Scientist: The target is a CBS domain-containing protein from Pseudomonadaceae, possibly just one domain of it, and the binder is an antibody Fv.

The target sequence: MKSVAEILRAKSHTHLFGVEPTTTVLEAALLMAEKDIGALVVMQGGELVGIVTERDFVRRVAALERSAYATTIEEVMTSNLFVVTPRDSNQYCMQLMTEKNLRHLPVLDNGKLVGLLSIRDLVRDITAEQESLIQHLEQYIRGA

The starting heavy and light chains: VH: EVQLVESGGGLVQPGGSLRLSCAASGFTFSDYDMSWVRQAPGKGLEWVSLIYDSGETSYADSVKGRFIISRDNSKNTLYLQMNSLRAEDTAVYYCARAEGSRYMDVWGQGTTVTVSS VL: DIQLTQSPSFLSASVGDRVTITCRASQGIFNLLAWYQQKPGKAPKLLIYGASLLQSGVPSRFSGSGSGTEFKLTISSLQPEDFATYYCQQYYSSDGATFGQGTRLEIK

Predicted complex (target, then binder):
Amino acid sequence: MKSVAEILRAKSHTHLFGVEPTTTVLEAALLMAEKDIGALVVMQGGELVGIVTERDFVRRVAALERSAYATTIEEVMTSNLFVVTPRDSNQYCMQLMTEKNLRHLPVLDNGKLVGLLSIRDLVRDITAEQESLIQHLEQYIRGA
Amino acid sequence: EVQLVESGGGLVQPGGSLRLSCAASGFTFSDYDMSWVRQAPGKGLEWVSLIYDSGETSYADSVKGRFIISRDNSKNTLYLQMNSLRAEDTAVYYCARAEGSRYMDVWGQGTTVTVSS
Amino acid sequence: DIQLTQSPSFLSASVGDRVTITCRASQGIFNLLAWYQQKPGKAPKLLIYGASLLQSGVPSRFSGSGSGTEFKLTISSLQPEDFATYYCQQYYSSDGATFGQGTRLEIK
């Protein structure tokens, strides 16, 4: 069973992209498109204050007919965050994601943001003999 | 069975020194961070010190400069050297296993330190 | 330093009651909070970690909730063996654990 630290080290891309609460939805969407990513961390004064995803833009901007250039990330981000630490296990992260219906978990080490895990990152590190469990969890997450 | 057994408590005069030991069994000691937590009579829990699996240490402000946490992985033993003891150090001292420096999932039964004239 | 304040400090309740204990942090700590039970003369016992995840062997009547600055421990149907003092503990800070002052629960 791998730790969060081991999963982060195994990722070929370790860049963590973030925005500020005052960033517009348009600016954040352009960054997501440029970097080909679906989620950003929201930082204020070096502190993690939120997370925002493409799903948030659909649900909280487009569906509500709001202006992407006039709406800030602060207005649409998730601020009630659940996080993990580098020594947390893969199994703990999966349990937390399942129980809280999360697709991403920020990783904090002694209060410092050191990474962002996705459900896809966790699934990639499961062994071949757990293939059926992976398929079941992926279907659950997609159906949620 | 995971077990932690503290020893070395006793009566000591103010300004004195005492060394506590914690014998660990039932798990790979070198893989875990370890902590000391104390509880004064009739009072709440107070974290004292933490030692990482790497050997790096951290201390509460109330004990910094007086207490030294250490570990001997070859003996599966955690230590707390307590120097310049004061009356307010009187407490039950618990050894605890820290899950990745986070929460303490296993605790010993404690050893009592009394600092009194 | 992160201060944890528990409320109430003391609670008396009957077997079968639903009991809720609150822990409030002086700053945001996300879900990096644990709950412990301590019976008189015994060592503390971990109940909840990650604010809401139940430790193995802990009865399902115990549950945890909250994140950020406010957290709750709930006992859904109080049993006689639940007489104890309960502590919250944050593990966000690199300078080690900080505990709440404790909540003493007595059976009426």

Where is the site?

Colleague: Numbering runs sequentially along each chain, not by an antibody scheme. The site spans the target's strand residues L48 and L108, loops around N80 to D88 and at N110 and G111, and a helix from Y92 to K100. The light chain covers most of it, while heavy D33 and D53 form salt bridges with target R87. None of these binders has been made or assayed, and structures and outcomes alike are computed.

Scientist: Take F to W at light position 30, in CDR-L1. The phenylalanine rests against target L48, L81, V83 and L108. Is predicted binding up, down or flat?

Colleague: Down. No reliable pose emerges, so the new contacts are unknown. Tryptophan's double ring may be too bulky for this hydrophobic patch. The starting sequence remains the working design.

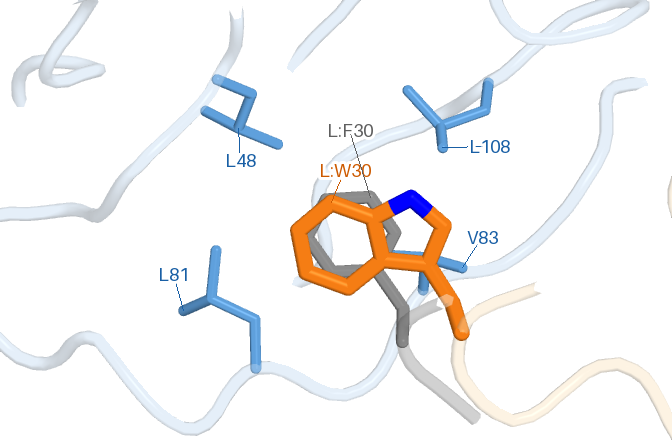
F to W at light position 30 beside target L48, L81, V83 and L108, with the old side chain gray, the new one orange and target residues blue. Only one of the repeated predictions is pictured each time, with dashes for its possible hydrogen bonds; the discussion ignores those that don't recur across predictions.

Scientist: What happens with F to L at light position 30 plus L to I at light position 53? That CDR-L2 leucine lies against target Y92 and E99.

Colleague: Predicted binding deteriorates sharply, and the complex cannot be placed with confidence. Either edit could be responsible, and neither is kept.

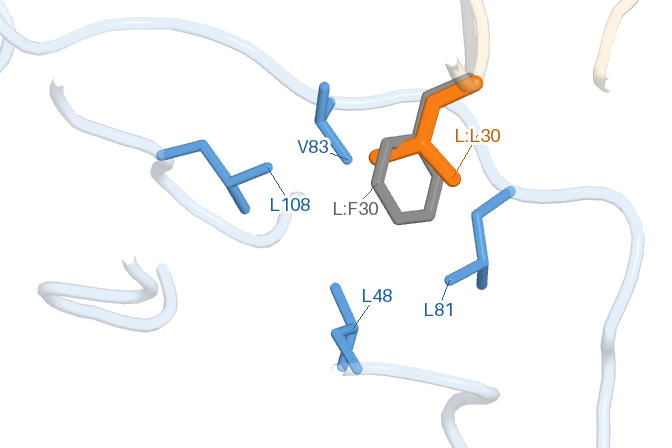
F to L at light position 30, with target L48, L81, V83 and L108.

Scientist: Rate F to L at light position 30 alone, giving up the ring on that same patch.

Colleague: Strongly negative for predicted affinity, again with no dependable pose. This edit suffices to explain the previous loss, leaving the isoleucine's effect unknown. Leucine is hydrophobic but probably lacks the ring's broad, flat surface.

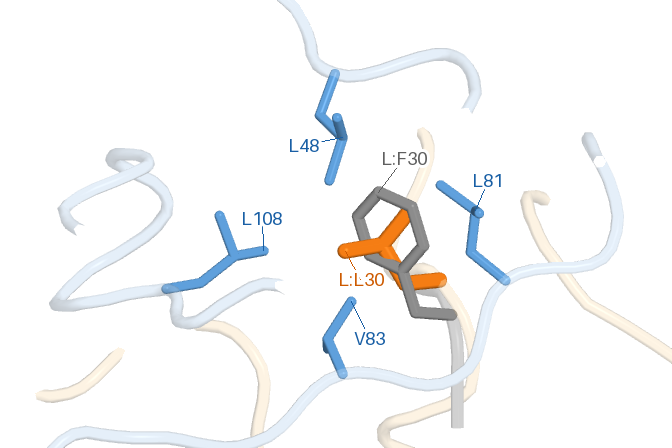
F to L at light position 30 alone, near target L48, L81, V83 and L108.

Scientist: Heavy G100, in CDR-H3, just grazes target R87. Up, down or flat after G to F at position 100?

Colleague: Down, in the prediction, and the pose is uncertain. A large ring might crowd the salt bridges to R87, or the loop may need glycine's flexibility. Glycine stays.

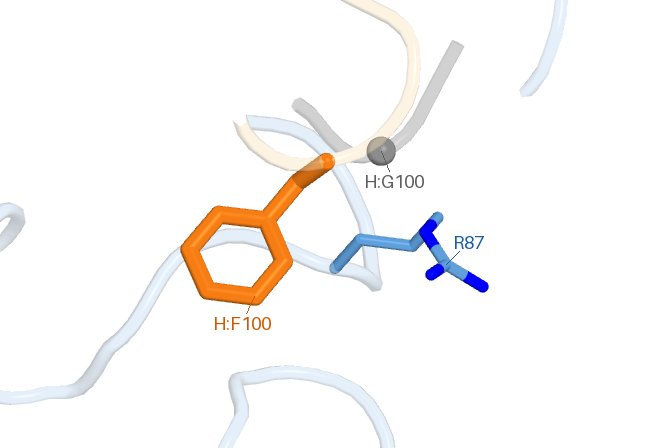
G to F at heavy position 100, near target R87.

Scientist: What about F to V at light position 30 with N to M at light position 31? F30 covers the hydrophobic patch, while N31 contacts target F82 and hydrogen-bonds to the backbone of V83.

Colleague: Modelled binding deteriorates badly, with no trustworthy pose. Valine is much smaller than the ring, and methionine cannot replace the amide's hydrogen bonding. Both could matter, but their effects cannot be separated. Neither is kept.

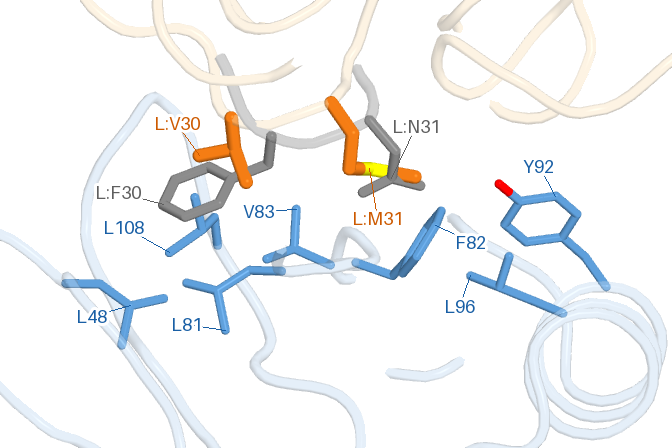
F to V at light position 30 and N to M at light position 31, with target L48, L81, F82, V83, Y92, L96 and L108.

Scientist: Rate D to W at heavy position 31, a CDR-H1 residue with no consistent target contact.

Colleague: Very negative, by prediction, and the binding geometry is unresolved. The contacts don't explain this loss. The working design is still the starting one.

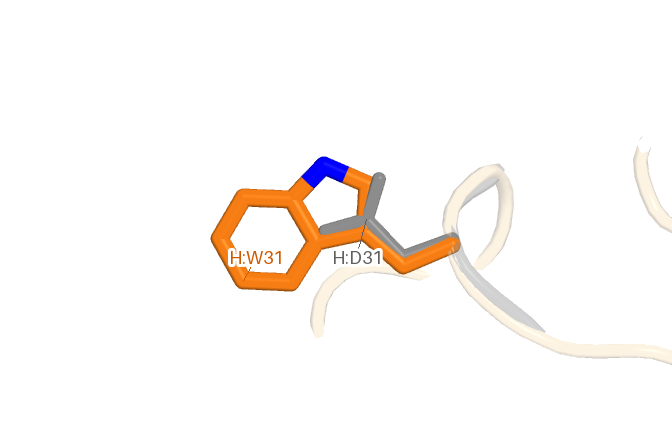
D to W at heavy position 31, laid onto the earlier design's pose, with no target residue close enough to draw.

Scientist: In CDR-L3, take S to T at light position 94 and D to S at light position 95. S94 sits against target N110, and D95 has no regular partner. Up, down or flat?

Colleague: Predicted binding is up. T94 keeps that contact and adds hydrogen bonding to N110, including through backbone, while S95 brushes the same residue. Threonine's branching may steady the loop, and removing a negative charge near target D109 may help. Neither edit can take sole credit, and both enter the working design.

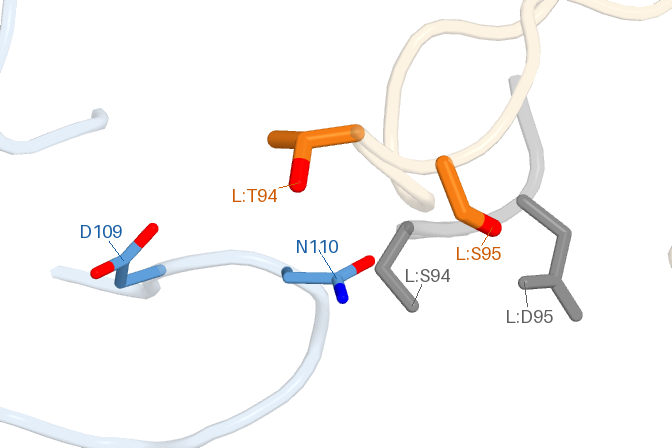
S to T at light position 94 and D to S at light position 95, with target D109 and N110.

Scientist: What happens with L to H at light position 53, where leucine meets Y92 and E99 on the target helix?

Colleague: Binding is predicted to improve. H53 still lies against Y92, but trades E99 for Q95, with which it forms a hydrogen bond. A polar ring plausibly suits this mix of aromatic and polar neighbors. Elsewhere, heavy S101 gains a hydrogen bond to target T85, and light Y92 gains a backbone-to-backbone one with target G111. H53 is carried forward.

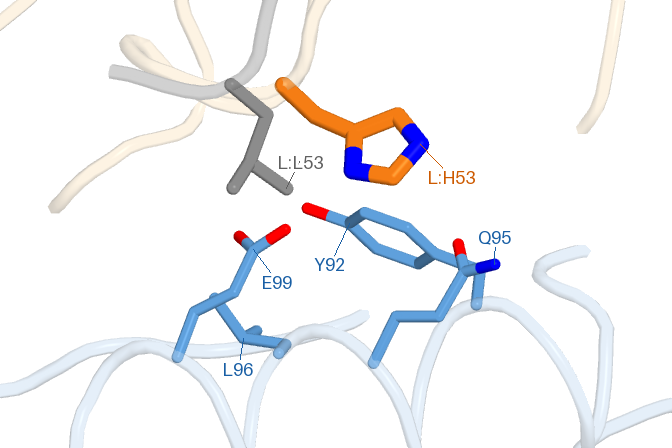
L to H at light position 53, with target Y92, Q95, L96 and E99.

Scientist: Rate R to V at heavy position 102, in CDR-H3. The arginine makes only glancing contact with target N110.

Colleague: Null for affinity, as computed. Valine has no lasting target contact, suggesting that the arginine's touch contributes little. The working design keeps R102.

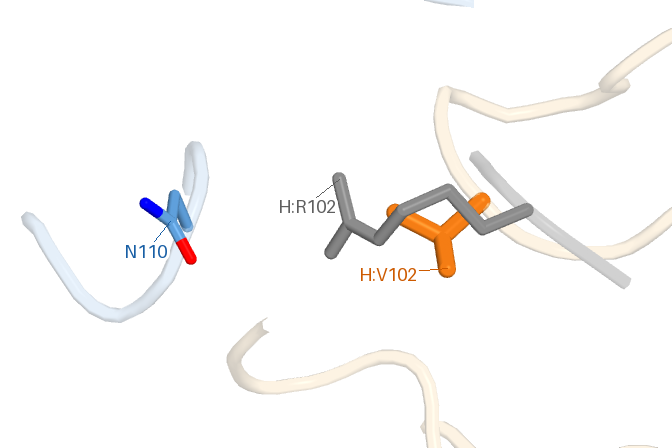
R to V at heavy position 102, near target N110.

Scientist: Next door, heavy Y103 skims target D88. Up, down or flat after Y to E at position 103?

Colleague: Roughly flat, in the prediction. Glutamate puts a negative charge near the negative D88, yet there is no clear penalty. Perhaps the side chain can turn toward solvent. The edit is not adopted.

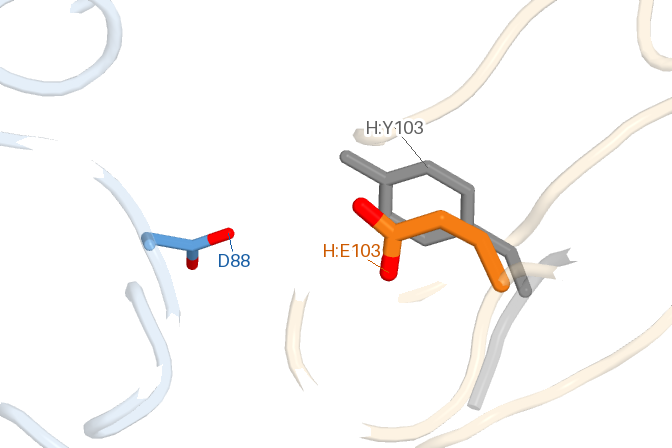
Y to E at heavy position 103, near target D88.

Scientist: What happens with F to Y at light position 30, on the patch of target L48, L81, V83 and L108?

Colleague: Expected binding stays about level. Tyrosine keeps contact with L81, V83 and L108 and hydrogen-bonds to the backbone of L48. The shared six-membered ring probably does the work, with the hydroxyl bringing no net gain. F30 stays.

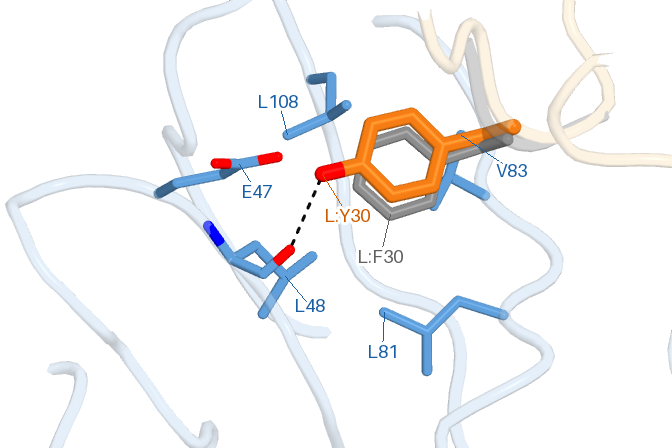
F to Y at light position 30, with target E47, L48, L81, V83 and L108.

Scientist: Rate F to L at light position 30 in the current working design, where the ring still covers that patch.

Colleague: Strongly negative for modelled affinity. This time there is a pose, and leucine reaches only V83, losing L48, L81 and L108. Light Y91 gains contact with target T85, while heavy S101 loses its hydrogen bond there. The gains at other positions apparently cannot compensate for the missing ring, so F30 remains.

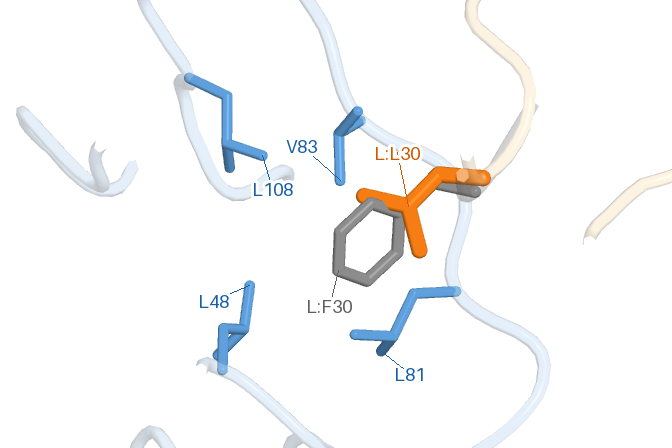
F to L at light position 30 in the updated working design, with target L48, L81, V83 and L108.

Scientist: Up, down or flat after Y to R at heavy position 103, replacing the tyrosine that skims target D88?

Colleague: Up, by prediction. R103 forms a salt bridge with D88, and light Y91 gains contact with target T85. Arginine's reach and positive charge probably turn a marginal contact into a useful one, which neither tyrosine nor glutamate offers. R103 joins the working design.

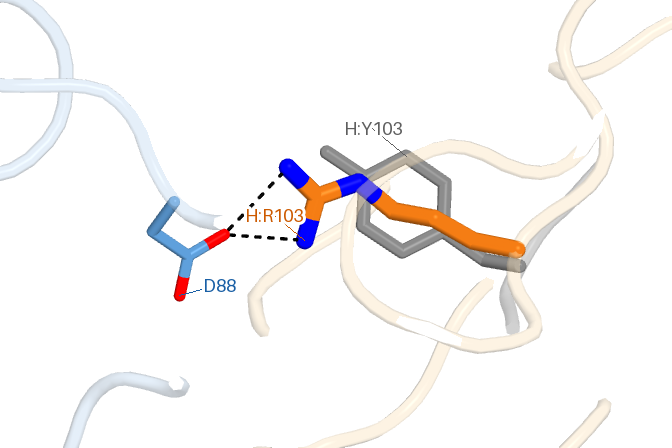
Y to R at heavy position 103, near target D88.

Scientist: What happens with G to T at light position 50? This CDR-L2 glycine lightly touches target Y92.

Colleague: Predicted binding falls steeply, and no convincing pose is found. There may be no room for a branched side chain, or the turn may need a backbone shape that favors glycine. G50 stays.

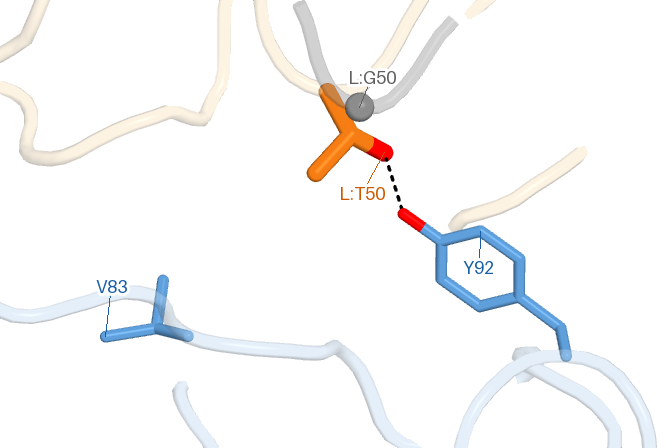
G to T at light position 50, with target V83 and Y92.

Scientist: Rate F to R at light position 30, where the ring contacts target L48, L81, V83 and L108.

Colleague: Heavily negative for predicted affinity, with the pose in doubt. Arginine would probably bring an unpaired charge onto a nonpolar surface while giving up the ring's fit. It is not kept.

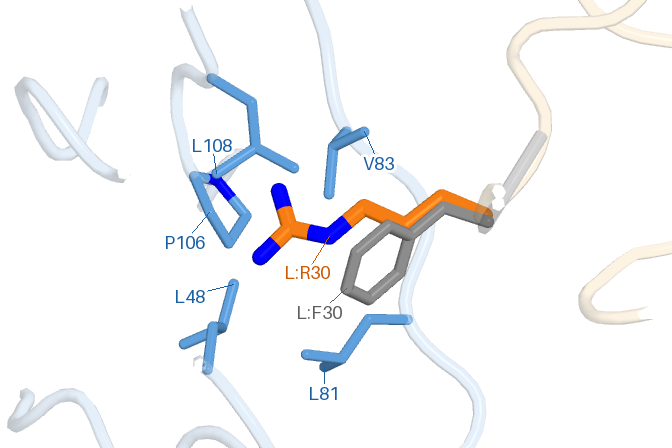
F to R at light position 30, laid onto the earlier design's pose, with target L48, L81, V83, P106 and L108.

Scientist: Light Y92, in CDR-L3, rests on target L108 and G111 and shares a backbone hydrogen bond with G111. Up, down or flat after Y to D at position 92?

Colleague: Far down, as modelled. The backbone bond survives, but the packing against L108 and G111 disappears. Light L32 also loses contact with target T85, and light T94 loses its backbone hydrogen bond to target N110, though heavy Y52 gains a hydrogen bond to N110. A short, charged side chain probably cannot cover the surface as the ring does. Tyrosine stays.

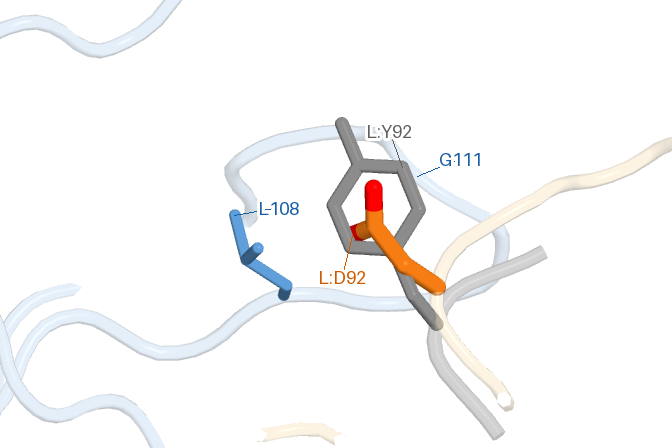
Y to D at light position 92, with target L108 and G111.

Scientist: Which design comes out best overall?

Colleague: The one combining L to H at light position 53, S to T at light position 94, D to S at light position 95 and Y to R at heavy position 103. It is predicted to bind far better than the start, with a confidently modelled interface.

Its sequences: VH: EVQLVESGGGLVQPGGSLRLSCAASGFTFSDYDMSWVRQAPGKGLEWVSLIYDSGETSYADSVKGRFIISRDNSKNTLYLQMNSLRAEDTAVYYCARAEGSRRMDVWGQGTTVTVSS VL: DIQLTQSPSFLSASVGDRVTITCRASQGIFNLLAWYQQKPGKAPKLLIYGASHLQSGVPSRFSGSGSGTEFKLTISSLQPEDFATYYCQQYYSTSGATFGQGTRLEIK

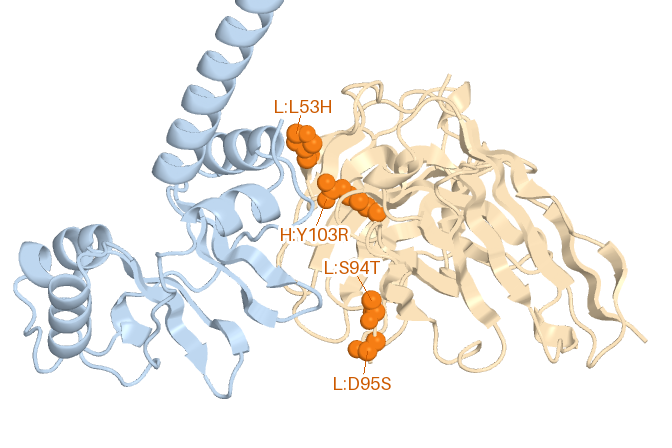
The whole final complex, with the target pale blue, the binder pale orange and side chains that differ from the start as orange spheres.

Scientist: So what does this target want from a binder?

Colleague: The predictions favor aromatic rings over its hydrophobic patch: phenylalanine or tyrosine at light position 30, and tyrosine at light position 92, against target L108 and G111. Around them, they favor polar partners: light H53 for target Q95, and light T94, accompanied by S95, for target N110. Light N31 and S67 retain hydrogen bonds to target V83 and N80. Charges are complementary, with heavy D33 and D53 facing target R87 and heavy R103 facing target D88.

The predictions argue against leucine, arginine or tryptophan at light position 30, and aspartate at light position 92. They also favor keeping the glycines at light position 50 and heavy position 100, and avoiding tryptophan at heavy position 31. A residue with little target contact is not necessarily free to change.